# A nanobody interface with a Mameliella Apple domain

The target is an Apple domain-containing protein from Mameliella, and the sequence used here may be one domain of it. The binding site combines a helix, a loop that precedes it in the sequence, and a strand near the C-terminus.

Target sequence: MKRFSTLAAAALICFSAPAFAEDAPEKCWQSAVSTILSNDNDNHTGYATCLAACEADEACAAWNFRPHSFDSSMAGHCQLLGDVYKTEASDRAFCGKIAR

The binder is a nanobody of 119 residues, with three variable loops (CDR1, CDR2 and CDR3) on a supporting framework.

Starting design: EVQLVESGGGLVQPGGSLTLSCAASGFTFSYAFMAWYRQAPGKKRELVAGIYSNGNPFYMDSVKGRFTISRDNAKNSVYLQMNSLRAEDTAVYYCATVLRSGGDVRFVWGQGTLVTVSS

Structure prediction before any mutation:
Amino acid sequence: MKRFSTLAAAALICFSAPAFAEDAPEKCWQSAVSTILSNDNDNHTGYATCLAACEADEACAAWNFRPHSFDSSMAGHCQLLGDVYKTEASDRAFCGKIAR
Amino acid sequence: EVQLVESGGGLVQPGGSLTLSCAASGFTFSYAFMAWYRQAPGKKRELVAGIYSNGNPFYMDSVKGRFTISRDNAKNSVYLQMNSLRAEDTAVYYCATVLRSGGDVRFVWGQGTLVTVSS
């Protein structure tokens, strides 16, 4: 006996999930095991240039960006890491690991 | 499959203008950060300009006032209007985005389009 089901049509969209490209990185801060590559408080007004700096350095495994606490249009803190010990949630910062 | 396809490169005289285009597919474009990078001969690839999903752009100091990045979410495209071109702008220009999975990010690059600024 063949079943017909209108519910099966509603669940059909089996696209592979679109690539996960988003502005808003995870709100977090990462601690290094031993290797902090740089701290730059002068050249980054947003997370995207910090992320780009990590990508450009082959030794960089992860990045942290904390916007300027008073004025987000001013340079924040970009920290680049060679390793990661721990990732913790943060309301004031953004972070990520570079997958190569 | 994520794909980024640049076009619009060419030969132009100093002081001239070009518009680069990047057609994107394989991801939700309207949510994506998009950027232009360039690589001059013998140099590392460098960020030129970026645009957040909300349309807010930013520029490296070397191109501020001369280049304009924009996006058209209906066409899944990002553009780079380059004005007042100089010899030092000669490079292969790459469109880029980032893919995110949890805390990991991976850059995705197009094949590039060559811009030559020469008398």
């Amino acid at each position: 006996m063949k079943r017909f089901s209108t519910l099966a049509a509603a669940a059909l969209i089996c696209f592979s999930a679109p690539a996960f490209a988003e502005d808003a990185p995870e709100k977090c801060w990462q601690s290094a095991v031993s290797t902090i590559l740089s701290n730059d408080n002068d050249n980054h007004t947003g997370y995207a240039t910090c992320l780009a700096a990590c990508e450009a350095d082959e030794a960089c495994a992860a990045w942290n960006f904390r916007p300027h606490s008073f004025d987000s249009s001013m340079a924040g803190h970009c920290q680049l890491l060679g390793d990661v010990y721990k990732t913790e949630a943060s309301d004031r910062a953004f972070c990520g690991k570079i997958a190569r | 499959e994520v794909q980024l396809v640049e076009s619009g490169g060419g030969l132009v005289q100093p002081g001239g203008s070009l518009t680069l285009s990047c057609a994107a597919s394989g991801f939700t474009f309207s949510y994506a950060f998009m950027a232009w990078y360039r690589q001059a001969p013998g140099k590392k690839r460098e960020l030129v300009a970026g645009i957040y999903s909300n349309g807010n752009p930013f520029y490296m100091d070397s191109v501020k006032g001369r280049f304009t990045i924009s996006r058209d979410n209906a066409k899944n495209s990002v553009y780079l209007q380059m004005n007042s071109l100089r010899a030092e702008d000669t490079a292969v220009y790459y469109c880029a985005t980032v893919l995110r999975s949890g805390g990991d990010v991976r850059f995705v690059w197009g094949q590039g389009t060559l811009v030559t600024v020469s008398s």

Residues are numbered sequentially along each chain, without an antibody numbering scheme. All structures and binding effects here come from computation, and none from measurement. Each step makes one or two replacements in the current lead, the best design so far, and is compared with it.

## The aromatic residues of CDR1 and CDR2

Q: Step 1 pairs F to Y at position 33 in CDR1 with F to A at position 58 in CDR2. What happens?

A: The variant is expected to be a far weaker binder. In the current lead, both rings rest on the target's helix, F33 against A48 and F58 against A48 and T49. Tyrosine only adds a hydroxyl, while alanine removes a whole ring. The variant cannot be placed reliably, and this step does not separate the two effects.

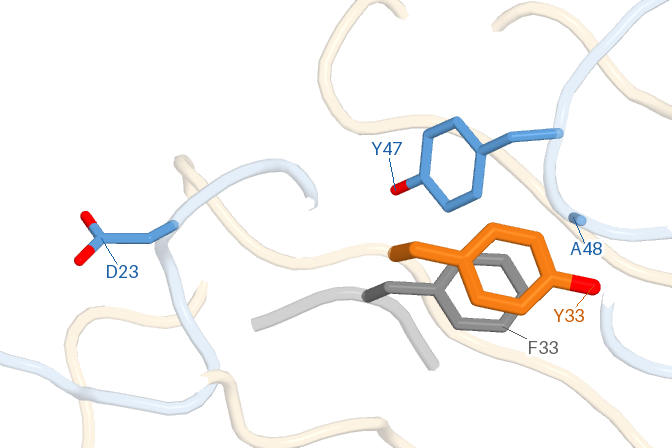
F to Y at position 33 near target D23, Y47 and A48, with the old side chain gray, the new one orange and target residues blue. These views use one predicted model apiece and draw its polar contacts as dashes; the text counts only contacts that most of the models share.

Q: What comes of step 2, F to N at position 27 in CDR1 plus F to T at position 58?

A: A weaker binder is expected. Binder F27 lies against target A21, and F58 covers target A48 and T49. Smaller polar side chains plausibly cover these surfaces less well, though their contacts are uncertain.

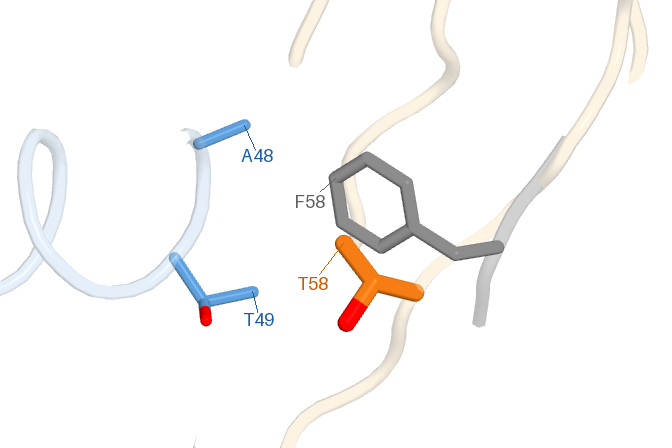
F to T at position 58, beside target A48 and T49.

## Along CDR3

Q: How does D to K at position 104 fare in step 3?

A: This design is expected to be a much weaker binder. D104 only grazes target K97 and A99. Reversing its charge may set up repulsion with K97, but there is no dependable model of the new complex to confirm that.

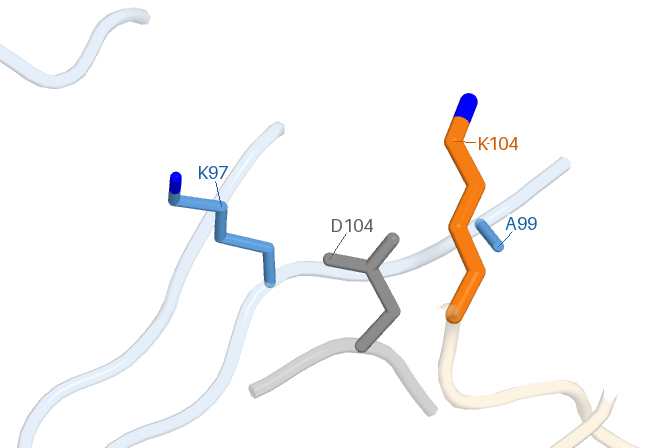
D to K at position 104 near target K97 and A99, with the variant laid onto the earlier pose.

Q: Step 4 makes V to M at position 98. What is the effect?

A: The prediction is a weaker binder. V98 sits at the edge of contact with target F20, A21 and L51. Methionine is longer and more flexible, and may support CDR3 less well than a branched side chain. Where it would settle is unclear.

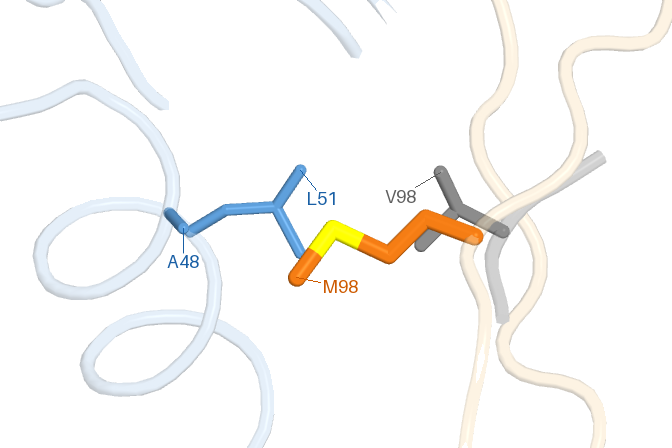
V to M at position 98, with target A48 and L51.

Q: What about step 5, T to V at position 97 with G to H at position 102?

A: Together they are expected to give a far weaker binder. T97 just brushes target A21, G102 has no consistent partner, and the variant's placement is uncertain, so contacts do not explain the result. Losing a hydroxyl or glycine's flexibility could alter the shape of CDR3.

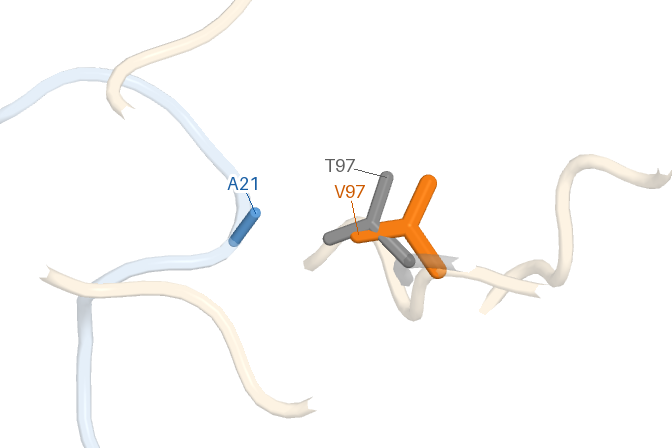
T to V at position 97, near target A21.

Q: Step 6 combines V to S at position 105 and F to W at position 107. How does it compare?

A: It is expected to be a much weaker binder. Both original residues lean on target L51. F107 also meets target E55, while the V105 backbone hydrogen-bonds to target K97 and A99. Serine offers less nonpolar surface and tryptophan needs more room, but no trustworthy structure shows which matters.

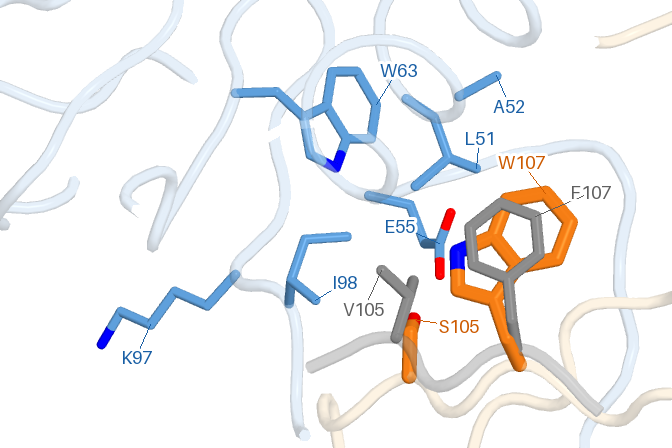
V to S at position 105 and F to W at position 107, laid onto the earlier pose among target L51, A52, E55, W63, K97 and I98.

## Facing the target's loop and helix

Q: In step 7, what follows from A to I at position 32 in CDR1 and F to K at position 58?

A: The expected result is a far weaker binder, with no settled position on the target. A32 lightly touches target A21, E22 and D23, where isoleucine might be too bulky. Lysine puts a flexible, charged chain where a flat ring covers target A48 and T49. Either could contribute.

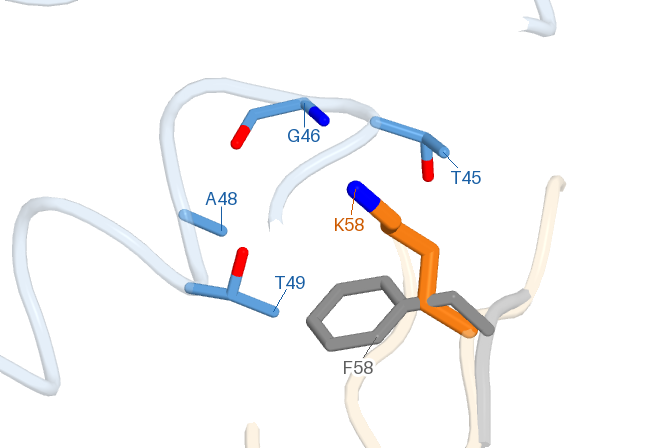
F to K at position 58, overlaid on the earlier pose beside target T45, G46, A48 and T49.

Q: Step 8 brings F to E at position 27 and V to R at position 98. What do they do?

A: They are predicted to make a much weaker binder. F27 contacts target A21, and V98 lies near target F20, A21 and L51. Burying charges among these nonpolar groups would probably be costly, although the new arrangement is unresolved.

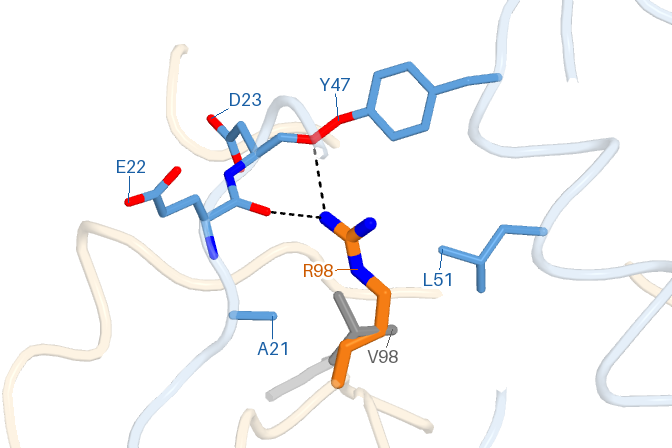
V to R at position 98, with target A21, E22, D23, Y47 and L51.

Q: How does step 9 turn out, with Y to W at position 52 and F to L at position 58, both in CDR2?

A: A far weaker binder is expected. Y52 rests on target Y47 and A48, next to the patch under binder F58. The variant has no reliable fit to inspect, but both new residues are hydrophobic, which suggests that shape matters here too.

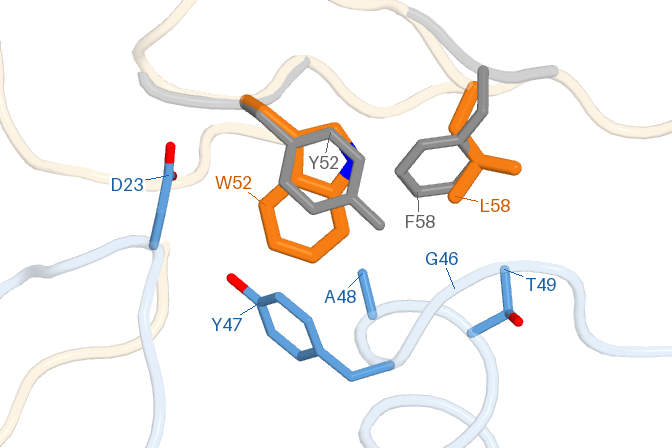
Y to W at position 52 and F to L at position 58, laid onto the earlier pose with target D23, G46, Y47, A48 and T49.

Q: What does F to N at position 58 do by itself in step 10?

A: This replacement is expected to yield a much weaker binder. The modelled complex becomes uncertain, and this time position 58 alone is responsible. Small, polar asparagine is probably a poor substitute for a ring spanning target A48 and T49.

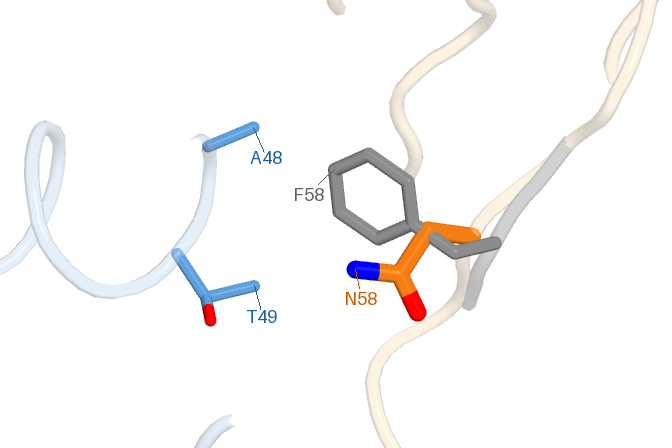
F to N at position 58, overlaid on the earlier pose by target A48 and T49.

Q: And step 11, T to A at position 97 in CDR3?

A: The variant is expected to be a far weaker binder, so the starting design remains the current lead. T97 hardly reaches target A21, and the alanine variant cannot be positioned with confidence. Contacts offer little explanation, but both alanine and the earlier valine lack threonine's hydroxyl, which may help organize the base of CDR3.

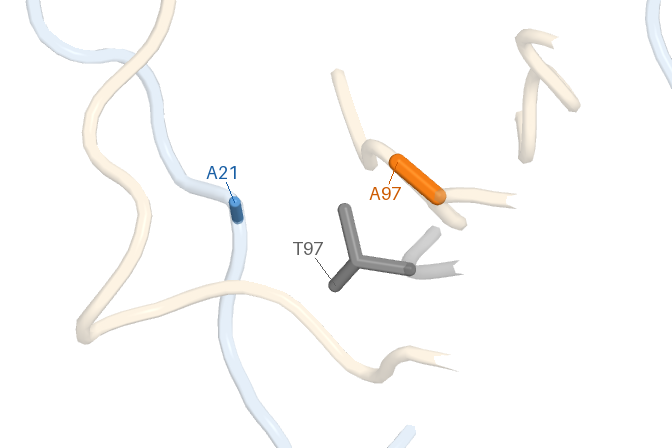
T to A at position 97, beside target A21.

## CDR3 at the strand and helix

Q: Step 12 joins D to L at position 104 with F to Y at position 107. What is the outcome?

A: This design is expected to be a stronger binder and becomes the current lead. Where aspartate only skims target K97 and A99, leucine packs against both, plausibly using the nonpolar stem of the lysine. Y107 keeps the ring's contacts with target L51 and E55. Elsewhere, binder F33 gains contact with target D23 and binder V98 with target L51, while binder R100 leaves target E22. Neither replacement can be credited alone.

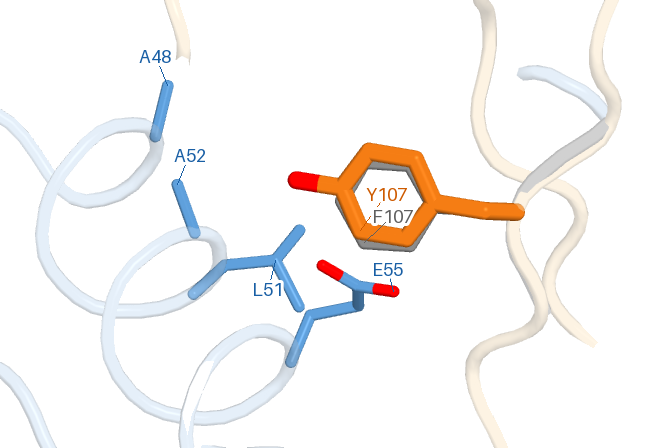
F to Y at position 107 near target A48, L51, A52 and E55, with the old binder laid onto the new pose.

Q: What happens in step 13, with V to S at position 105 on its own?

A: It is expected to be about as strong a binder, and the current lead keeps valine. Serine loses the packing on target L51 but retains the backbone hydrogen bonds to target K97 and A99, which may be this position's main contribution. Binder A32 and F33 also lose contact with target A21 and D23, respectively. The result casts suspicion on the tryptophan in step 6, although the surrounding sequence differs.

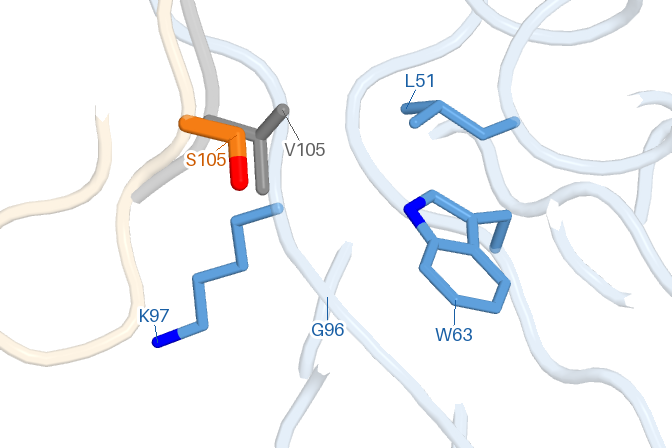
V to S at position 105, with target L51, W63, G96 and K97.

## CDR1 beside target D23

Q: Step 14 makes Y to F at position 31. How does it fare?

A: Predicted binding is essentially unchanged, and tyrosine stays. Either residue hydrogen-bonds to target D23 backbone to backbone, an interaction that has no need of the ring's hydroxyl.

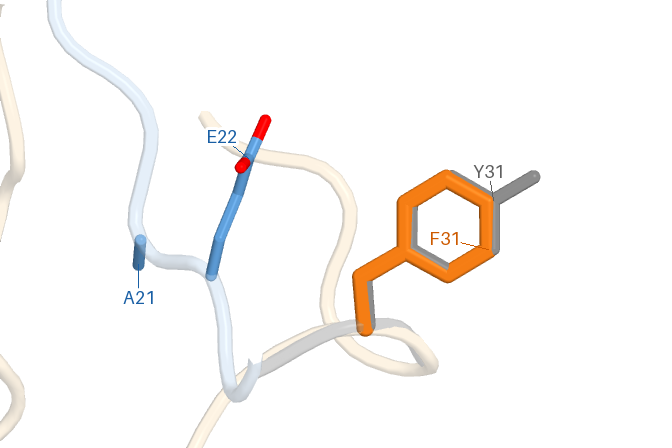
Y to F at position 31, near target A21 and E22.

Q: What does step 15, F to Y at position 33 alone, produce?

A: A stronger binder is expected, and Y33 joins the current lead. The ring stays on target A48 and gives up its contact with target D23. In the framework, binder R45 forms a salt bridge with target E55 and binder W109 packs against the same residue, both contacts also seen in the starting model. The hydroxyl has no identified partner, so a subtle shift in seating may be the cause. In hindsight, the loss of F58 is the likelier problem in step 1.

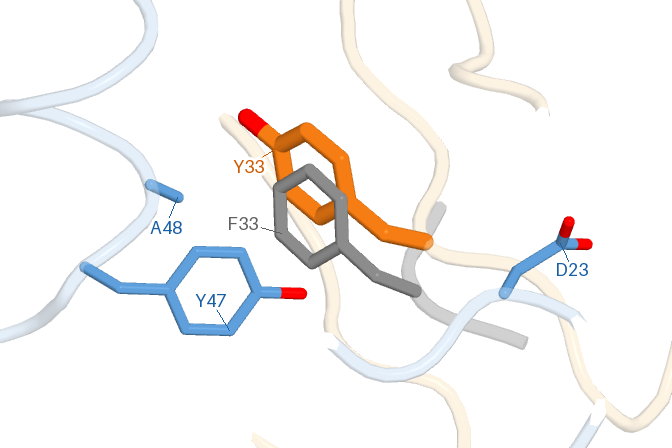
F to Y at position 33, with target D23, Y47 and A48.

## The middle of CDR3 and the CDR2 edge

Q: Step 16 couples V to I at position 98 with R to T at position 100. What results?

A: The pair is expected to make a stronger binder, and both are carried forward. I98 keeps valine's contact with target L51 and also reaches target P25, which R100 touches before the change. Unlike methionine or arginine, isoleucine adds bulk while preserving valine's branching. T100 hydrogen-bonds to the backbone of target A21 and D23. Binder F27 and T28 gain packing and hydrogen bonds, respectively, with target E22, while binder W109 loses target E55. A closer fit to the target's loop may explain the shared gain.

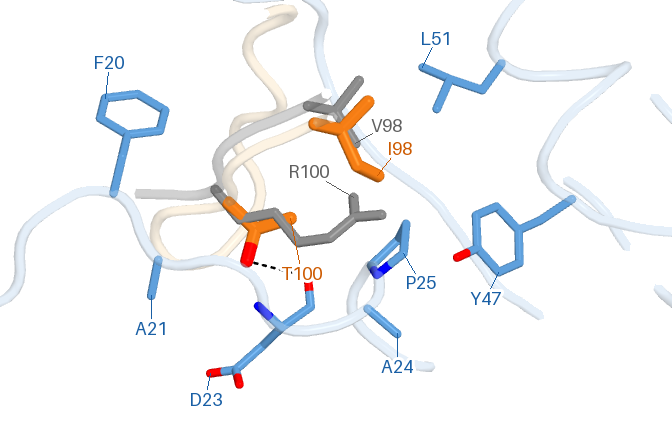
V to I at position 98 and R to T at position 100, among target F20, A21, D23, A24, P25, Y47 and L51.

Q: How about step 17, G to L at position 103 with L to S at position 104?

A: This variant is expected to be a far weaker binder and is set aside. In the current lead, G103 makes a backbone hydrogen bond with target K97, and L104 lies against target F20 and K97. The variant sits differently and loses these contacts, with L103 on target P25 and F94 and S104 scarcely reaching target Y47. Added bulk at 103, lost packing at 104, or both may disrupt pairing with the strand.

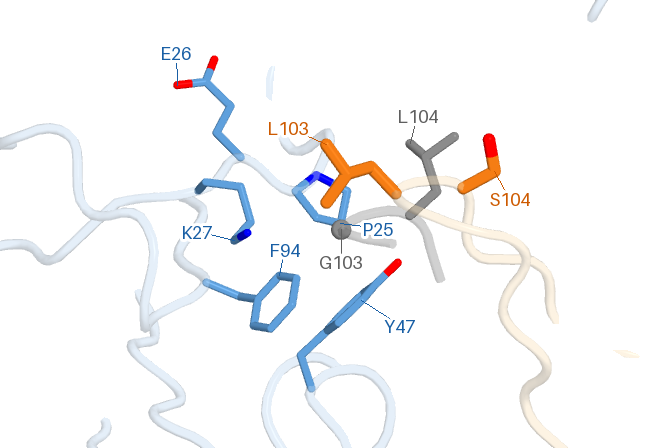
G to L at position 103 and L to S at position 104 near target P25, E26, K27, Y47 and F94, with the old binder laid onto the new pose.

Q: Step 18 makes F to Y at position 58 and G to R at position 103. What is the effect?

A: A much weaker binder is expected, so the current lead stands. Y58 keeps target T49 but loses A48. R103 preserves the backbone bond to target K97, and adds a salt bridge to target E26 and packing on target T87. More contacts need not mean a better design: poorer helix coverage or the loss of glycine's backbone freedom may outweigh them.

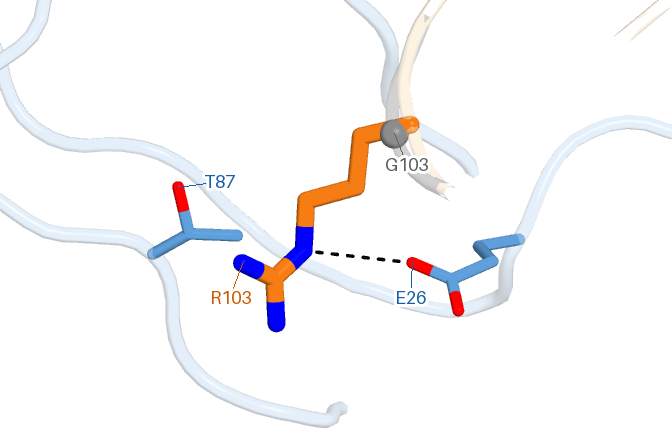
G to R at position 103, with target E26 and T87.

## The whole interface

The best design overall comes from step 16 and is expected to be a far stronger binder than the start, with a confidently modelled interface. It carries F to Y at position 33, V to I at position 98, R to T at position 100, D to L at position 104 and F to Y at position 107.

Final design: EVQLVESGGGLVQPGGSLTLSCAASGFTFSYAYMAWYRQAPGKKRELVAGIYSNGNPFYMDSVKGRFTISRDNAKNSVYLQMNSLRAEDTAVYYCATILTSGGLVRYVWGQGTLVTVSS

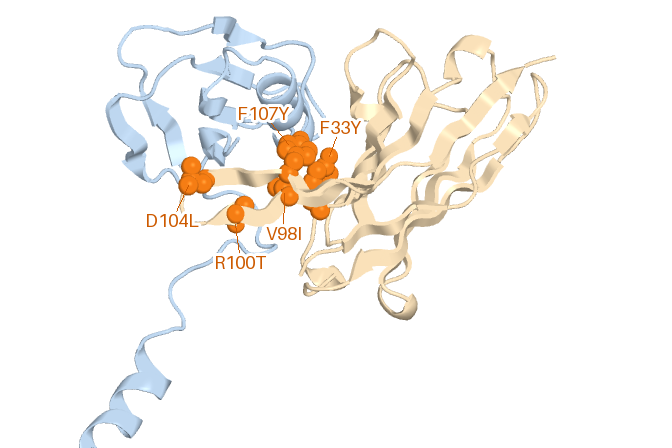
The final complex, with the target pale blue, the binder pale orange and the side chains that differ from the start as orange spheres.

On the target's helix, the predictions favor aromatic side chains: binder Y33, Y52 and F58 around target Y47, A48 and T49, and binder Y107 over target L51 and E55. Single replacements support tyrosine at 33 and phenylalanine at 58, and every variant lacking F58 is predicted to bind more weakly.

At the target's loop, they favor branched, nonpolar I98 together with small, polar T100, while binder F27, T28 and Y31 gather around target E22. Threonine at 97 is preferred despite its minimal contact.

Along the target's strand, they favor backbone hydrogen bonds from binder positions 103 and 105, with glycine at 103 and nonpolar leucine at 104. Position 105 accepts valine or serine, much as position 31 accepts tyrosine or phenylalanine.

The predictions argue against asparagine at 58, alanine at 97, methionine at 98 and lysine at 104. Tryptophan at 52 or 107, charges at 27 or 98, and large residues at 32, 102 or 103 also look unfavorable, though that evidence comes only from paired replacements.